# Substitutions in a minibinder against an ABC transporter C-terminal domain-containing protein

Target, a Streptomyces ABC transporter C-terminal domain-containing protein: EYLERRQKLEEAATPSAAAPRSSSAPAAAPAVSAQASRAAKKELQKVERQLDKLSTRETTLHKQIADNATDFEKVAGLDAELRELVTERDELEMRWLELAEDA

Starting binder, 85 residues: SRERVLERIDLLIELISEMLIARRREERRGGKKSREVLEEYLTLIEIRRHVYLLLDRARRAKDDDELEEIDEWIDELEEAVEALR

Folding the sequences together gives this model.
Amino acid sequence: EYLERRQKLEEAATPSAAAPRSSSAPAAAPAVSAQASRAAKKELQKVERQLDKLSTRETTLHKQIADNATDFEKVAGLDAELRELVTERDELEMRWLELAEDA
Amino acid sequence: SRERVLERIDLLIELISEMLIARRREERRGGKKSREVLEEYLTLIEIRRHVYLLLDRARRAKDDDELEEIDEWIDELEEAVEALR
């Protein structure tokens, strides 16, 4: 009982703000690894923003094609845009997977 | 009919896309990055690619027999998606 209470007090008394010394340590492997991981997370967020934009446009293209189904020239143009978008979106999905594995 | 098949395809694409978005959001919140989770993500991408191939076939289909075959493929792809929900 006292031993558990004592350990809990020591754990709570540990200053967490001063304990992380990784930023002040020599910038050997840990700094390189942390920098690479942060860069991967930054790129991941960029890819996710691009995927969100493409997802919204994809939905819009599907609706435009459905709304203009009898205008064959307009549908052909919209379908060409959709094909290009799907290719770009799928490439970004694969990029996301690569970054998620590294992050 | 072609219209019904196209509607099924559109709904399936939308469902898969929503599932992929939800999985990305879970990873962002610190969810598990197990091989299984990433393999499921990849599987959903591959299923959606097949659904887009079916979309192209459905738009070009010349007869009801081809549309019926596409309907059967949609059934299989829907089952695969449901297994990942």

The site was a helical surface of the target, combining acidic residues (Glu48, Asp79, Asp90, Glu93) with His62, Arg83, Arg89 and a hydrophobic patch around Trp96 and Leu97. The binder faced it with its first two helices. All structures and binding effects were computational predictions, with no experimental measurements.

Each candidate was built from and compared with the incumbent, the best design so far, initially the starting binder. Substituted residues belong to the binder, and their contact partners to the target.

## 1. Positions 38, 48 and 55

With phenylalanine in place of Leu38, histidine in place of Arg48 and tyrosine in place of Leu55, the candidate was expected to be a much weaker binder. His48 hydrogen-bonded to target Arg89 but lacked arginine's salt bridges to Asp90 and Glu93, a plausible cost. Phe38 kept Leu97 and lost Glu101, while Tyr55 gained packing against His62.

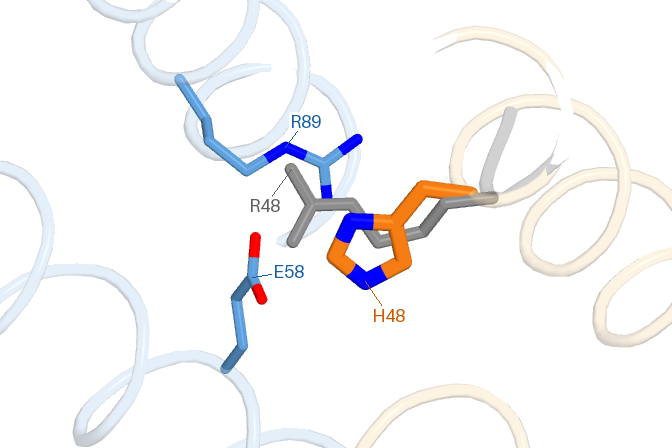
Histidine in place of Arg48 near target Glu58 and Arg89, with the old side chain gray, the new orange and the target blue. Dashes in these pictures mark polar contacts in a single prediction; some don't hold up in repeat predictions, and the text doesn't count them.

## 2. Positions 28, 52 and 59

Threonine in place of Arg28, phenylalanine in place of Tyr52 and phenylalanine in place of Arg59 gave a much weaker predicted binder, with no reliable docking. The arginines had paired with target Glu48 and Asp79, and the tyrosine had hydrogen-bonded to Glu58 and His62. The replacement side chains could supply neither the charges nor those hydrogen bonds.

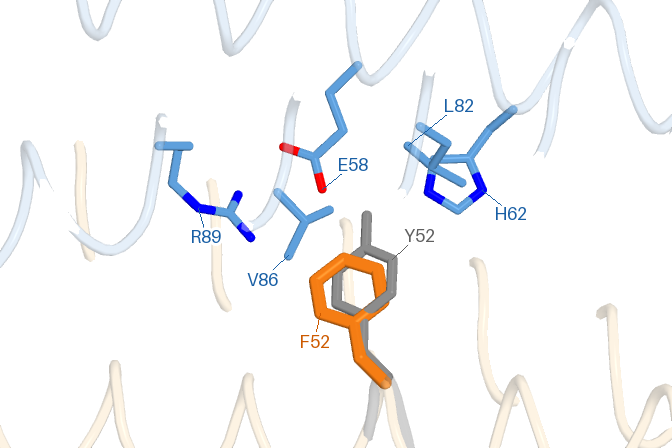
Phenylalanine in place of Tyr52, overlaid on the incumbent's pose near target Glu58, His62 and Val86.

## 3. Positions 20 and 49

Tryptophan in place of Leu20 and glutamine in place of Arg49 were expected to weaken binding greatly. The candidate's placement was uncertain. Leu20 had only grazed target Glu93, whereas Arg49 had formed a salt bridge with Asp90. Added bulk, lost charge or both could have been responsible.

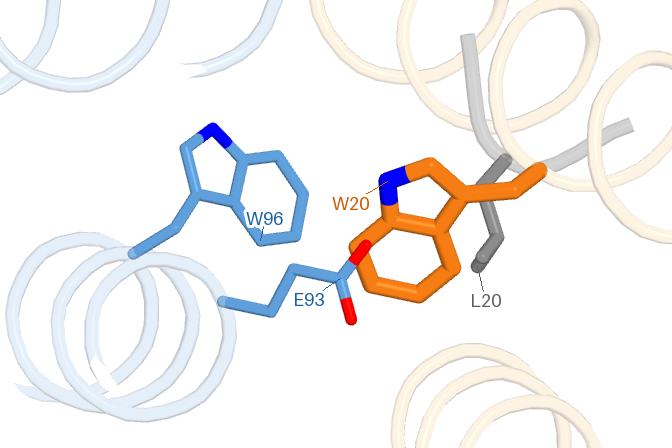
Tryptophan in place of Leu20, with target Glu93 and Trp96.

## 4. Positions 13 and 20

A candidate with serine in place of Ile13 and lysine in place of Leu20 was expected to be a weaker binder. Ser13 lost the slight contact with target Glu58 and His62. Lys20 paired with Glu93 but sat near the like-charged Arg89. The pose shifted and binder Arg24 lost its own bridge to Glu93, suggesting that the lysine displaced an interaction more than it added one.

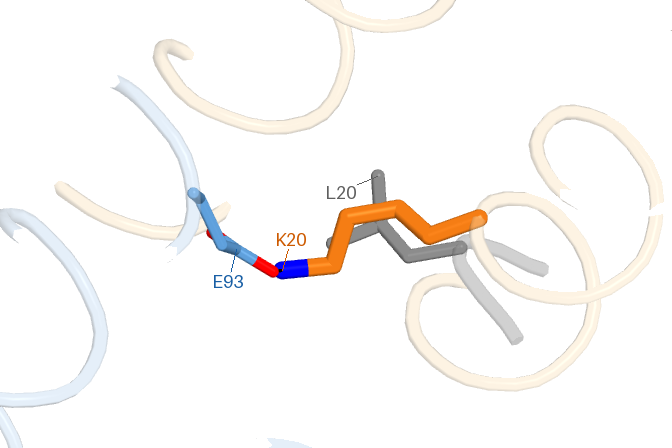
Lysine in place of Leu20, with target Glu93.

## 5. Positions 24, 45 and 59

Phenylalanine in place of Arg24, leucine in place of Ile45 and histidine in place of Arg59 left a candidate predicted to bind far more weakly. No dependable pose emerged. The arginines had bridged to target Glu93 and Asp79, which largely uncharged rings could not do, and Ile45 had also rested against Glu93.

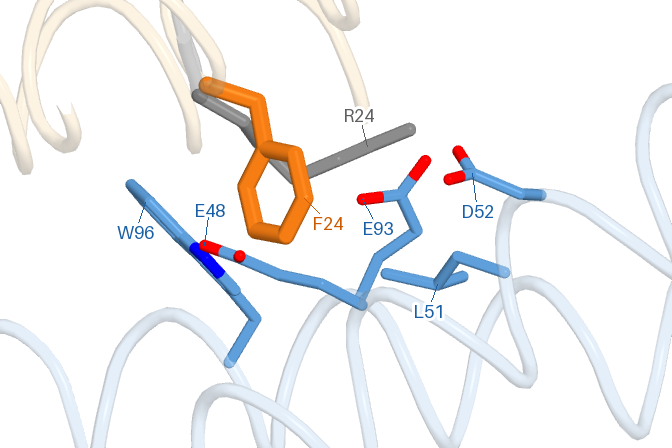
Phenylalanine in place of Arg24, overlaid on the incumbent's pose near target Leu51, Glu93 and Trp96.

## 6. Positions 27 and 48

Isoleucine in place of Glu27 and asparagine in place of Arg48 produced a much weaker expected binder. Ile27 lay against target Trp96, as the glutamate had. The short, neutral Asn48 scarcely reached Arg89 and lost the bridges to Asp90 and Glu93, making it the likelier cause.

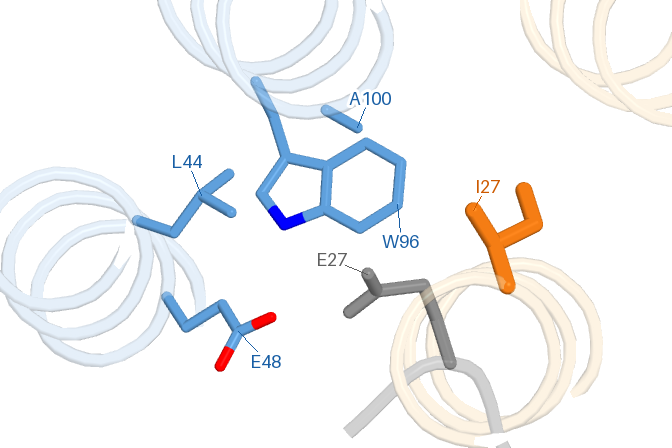
Isoleucine in place of Glu27, with target Leu44, Trp96 and Ala100.

## 7. Positions 48 and 59

With alanine in place of Arg48 and lysine in place of Arg59, predicted binding fell sharply. The complex could not be modelled with confidence. Alanine removed the charge facing target Asp90 and Glu93. Lysine retained a charge that might suit Asp79, so the truncation was the more obvious suspect.

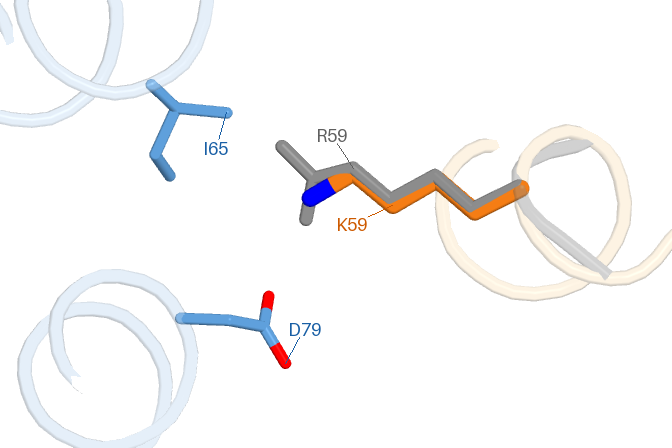
Lysine in place of Arg59, overlaid on the incumbent's pose near target Ile65 and Asp79.

## 8. Positions 13, 24 and 49

Leucine in place of Ile13, phenylalanine in place of Arg24 and glutamate in place of Arg49 were expected to make a far weaker binder. Docking was again unreliable. Ile13 had made little contact, but the other substitutions removed a partner of target Glu93 and put a potentially repulsive acid where arginine had met Asp90.

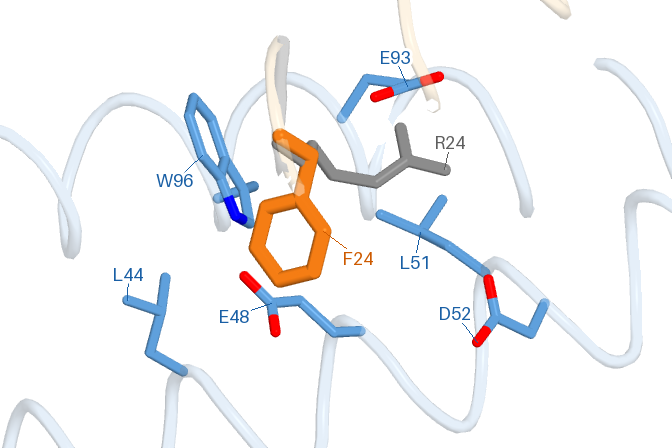
Phenylalanine in place of Arg24, overlaid on the incumbent's pose near target Glu48, Glu93 and Trp96.

## 9. Positions 24 and 56

The candidate carrying histidine in place of Arg24 and tryptophan in place of Asp56 was predicted to be much weaker. It had no trustworthy pose. Both original residues had formed salt bridges, to target Glu93 and Arg83 respectively, and neither ring offered an equivalent charge.

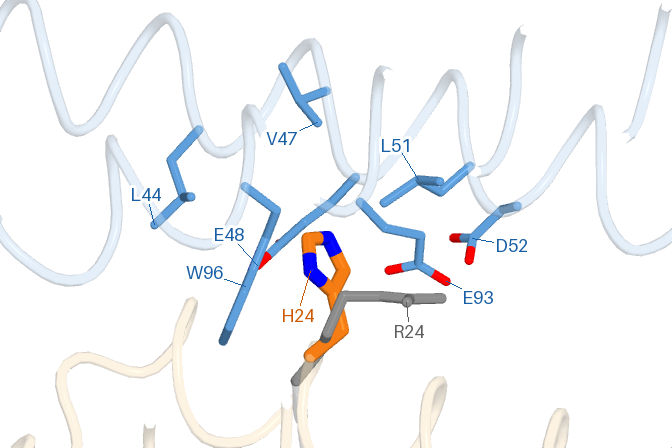
Histidine in place of Arg24, overlaid on the incumbent's pose near target Leu51, Glu93 and Trp96.

## 10. Positions 24, 48 and 49

Lysine in place of both Arg24 and Arg48, with alanine in place of Arg49, greatly weakened expected binding. The placement remained unresolved. All these arginines had engaged target Asp90 or Glu93. Lysine preserves charge but has less reach and hydrogen-bonding capacity, which may have compounded the charge lost at position 49.

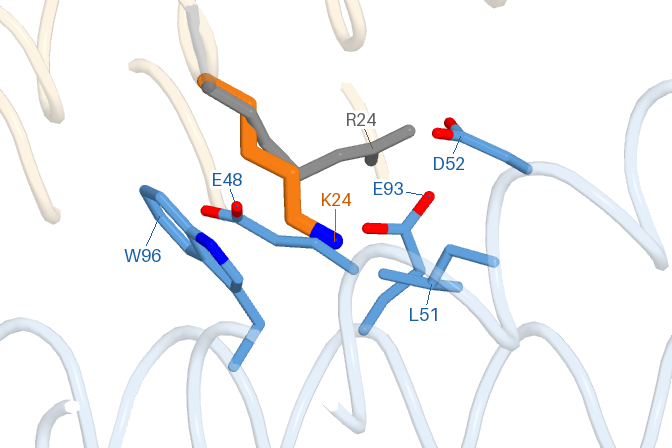
Lysine in place of Arg24, overlaid on the incumbent's pose near target Asp52, Glu93 and Trp96.

## 11. Positions 41 and 56

Phenylalanine in place of Tyr41 and glutamate in place of Asp56 yielded a much weaker predicted binder. Phe41 still lay against target Trp96 and Leu97 but could not hydrogen-bond to Glu93. The longer Glu56 kept the Arg83 bridge while approaching the like-charged Asp79. Either conservative change could have been costly.

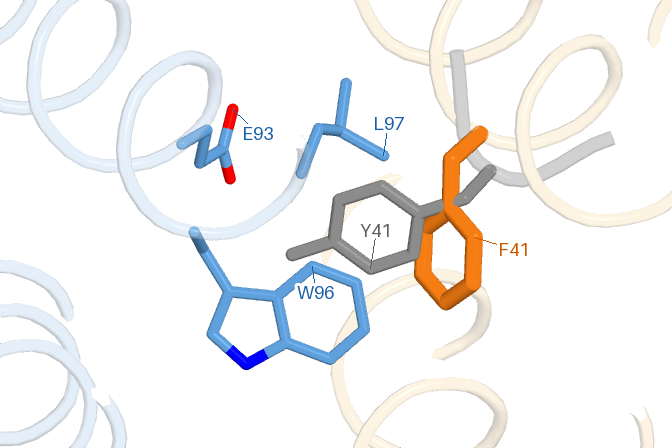
Phenylalanine in place of Tyr41, with target Glu93, Trp96 and Leu97.

## 12. Positions 10, 17 and 27

With phenylalanine in place of Asp10, isoleucine in place of Ser17 and phenylalanine in place of Glu27, the candidate was expected to be a stronger binder and became the incumbent. Phe10 traded a hydrogen bond to target His62 for packing against it. Ile17 nestled against Ser55 and Glu58, where serine had made little contact. Phe27 reached beyond Trp96 to Leu44 and Ala100.

The pose shifted, bringing binder Arg24 and Arg25 into salt bridges with target Asp52 and releasing binder Lys33 from Ala103. Greater nonpolar burial probably helped, although no substitution could be credited alone.

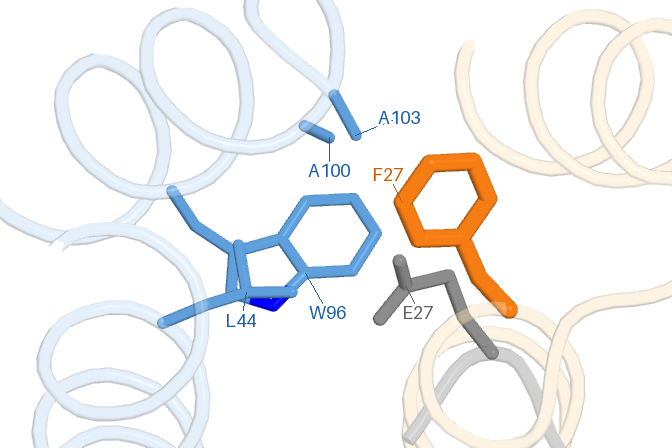
Phenylalanine in place of Glu27, with target Leu44, Trp96 and Ala100 and the old binder overlaid on the new pose.

## 13. Positions 14 and 42

Aspartate in place of Glu14 and lysine in place of Leu42 gave a stronger expected binder, and both were carried forward in the new incumbent. Asp14 kept the contact with target Thr59 and added a hydrogen bond to His62. Lys42 preserved packing on Leu97 while its amine paired with Glu101. Each thus added a polar interaction while keeping its packing, a plausible source of the gain.

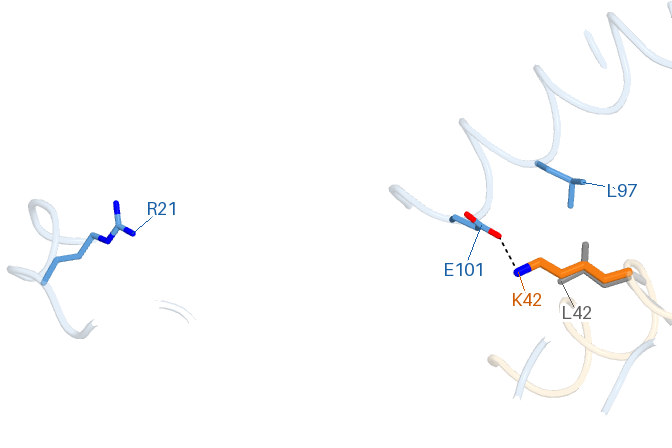
Lysine in place of Leu42, with target Leu97 and Glu101.

## 14. Positions 10 and 43

Leucine in place of Phe10 and lysine in place of Thr43 left predicted binding about the same, and the incumbent was retained. Leucine covered target His62 and Ile65 as phenylalanine had, suggesting that an aromatic ring was unnecessary. Neither residue at position 43 made lasting target contact.

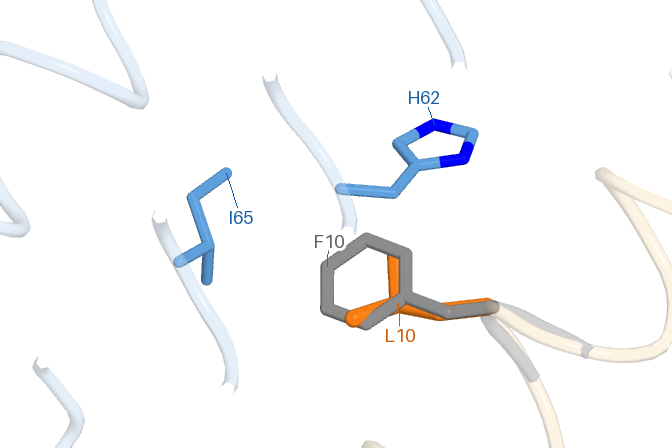
Leucine in place of Phe10, with target His62 and Ile65.

## 15. Positions 48 and 52

Tyrosine in place of Arg48 and tryptophan in place of Tyr52 made a weaker expected binder. Tyr48 hydrogen-bonded to target Glu58 and met Val86 and Arg89, but gave up the Asp90 and Glu93 bridges. Trp52 spread over Leu82, Arg83 and Val86 without the hydrogen bonds to Glu58 and His62. The extra packing apparently did not repay the polar losses.

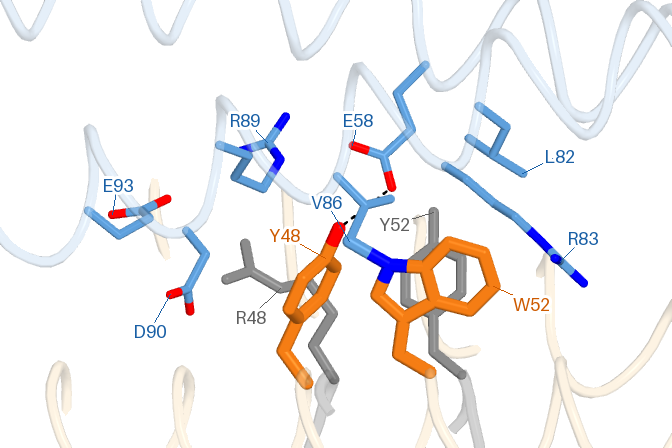
Tyrosine in place of Arg48 and tryptophan in place of Tyr52, with target Glu58, Val86, Arg89, Asp90 and Glu93.

## 16. Positions 24, 47 and 59

A candidate with lysine in place of Arg24, methionine in place of Ile47 and leucine in place of Arg59 was expected to bind about as well as the incumbent, which stood. Lys24 kept target Asp52, Glu48 and Trp96 but lost Glu93 and Leu51. Position 47 stayed out of contact. Leu59 shed both the Asp79 bridge and an unfavorable approach to Arg83, effects that may have offset each other. Neither arginine was indispensable in this background.

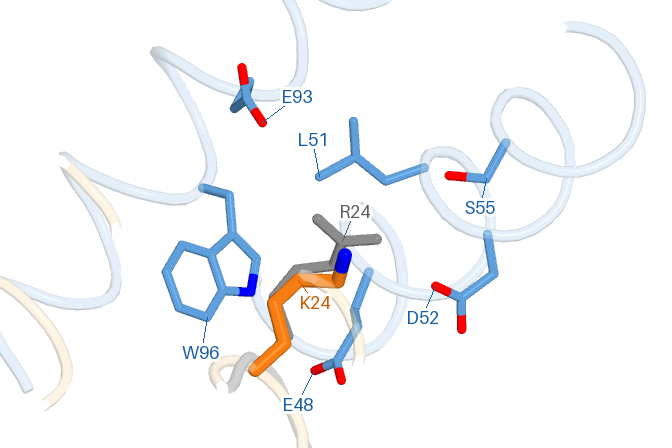
Lysine in place of Arg24, with target Glu48, Asp52, Glu93 and Trp96.

## 17. Positions 42, 46 and 59

Isoleucine in place of Lys42, arginine in place of Glu46 and methionine in place of Arg59 brought no appreciable change in expected binding, and none was kept. Ile42 lost the bridge to target Glu101 and only brushed Leu97. Position 46 made no stable contact. Met59 lightly touched Ile65 and Asp79, without the former attraction to Asp79 or repulsion from Arg83. The contacts did not explain why these losses cost so little.

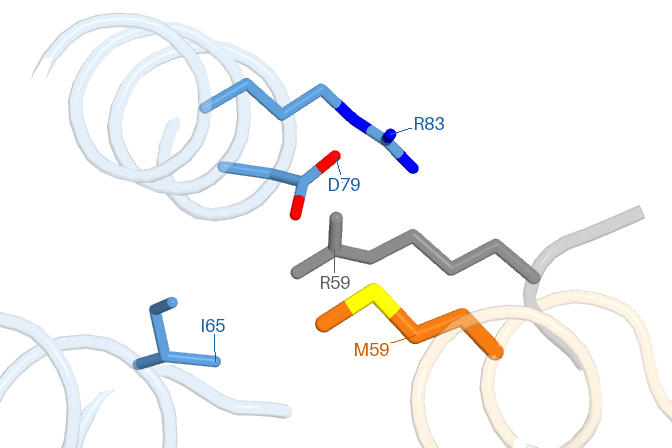
Methionine in place of Arg59, with target Ile65, Asp79 and Arg83.

## Final design and preferences of the target

The best design was candidate 13, carrying Phe10, Asp14, Ile17, Phe27 and Lys42. It had a confidently modelled interface and was expected to be a much stronger binder than the starting design.

Final sequence: SRERVLERIFLLIDLIIEMLIARRREFRRGGKKSREVLEEYKTLIEIRRHVYLLLDRARRAKDDDELEEIDEWIDELEEAVEALR

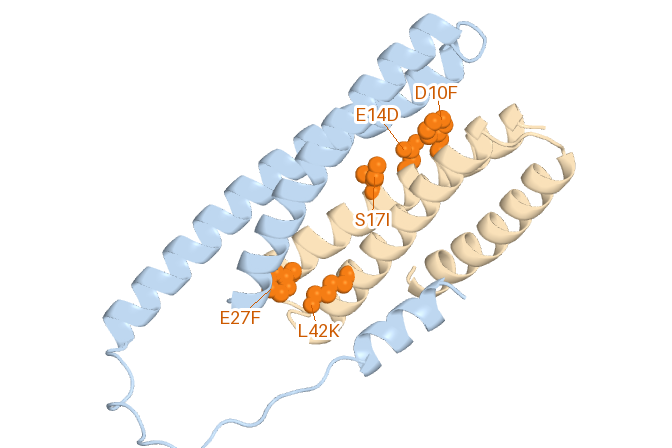
The final complex, with the target pale blue, the binder pale orange and side chains differing from the start as orange spheres.

The predictions favored nonpolar side chains along the binder's first helix: phenylalanine or leucine at position 10 against target His62 and Ile65, isoleucine at 17 against Ser55 and Glu58, and phenylalanine at 27 against Leu44, Trp96 and Ala100. Aspartate at 14 and lysine at 42 were favored as a pair, although the lysine appeared replaceable.

They also favored keeping the binder's polar network: Arg48 for target Asp90 and Glu93, Tyr41 for Glu93, Tyr52 for Glu58 and His62, Arg28 for Glu48, Asp56 for Arg83, and a positive charge at 24 for Asp52. Position 59 was tolerant in the improved design.

The changes to avoid were those that removed tyrosine hydroxyls, put rings at position 24, or replaced Arg48 or Arg49, although Arg49 was not among the final contacts. All accompanied weaker predicted binding, but none was tested alone.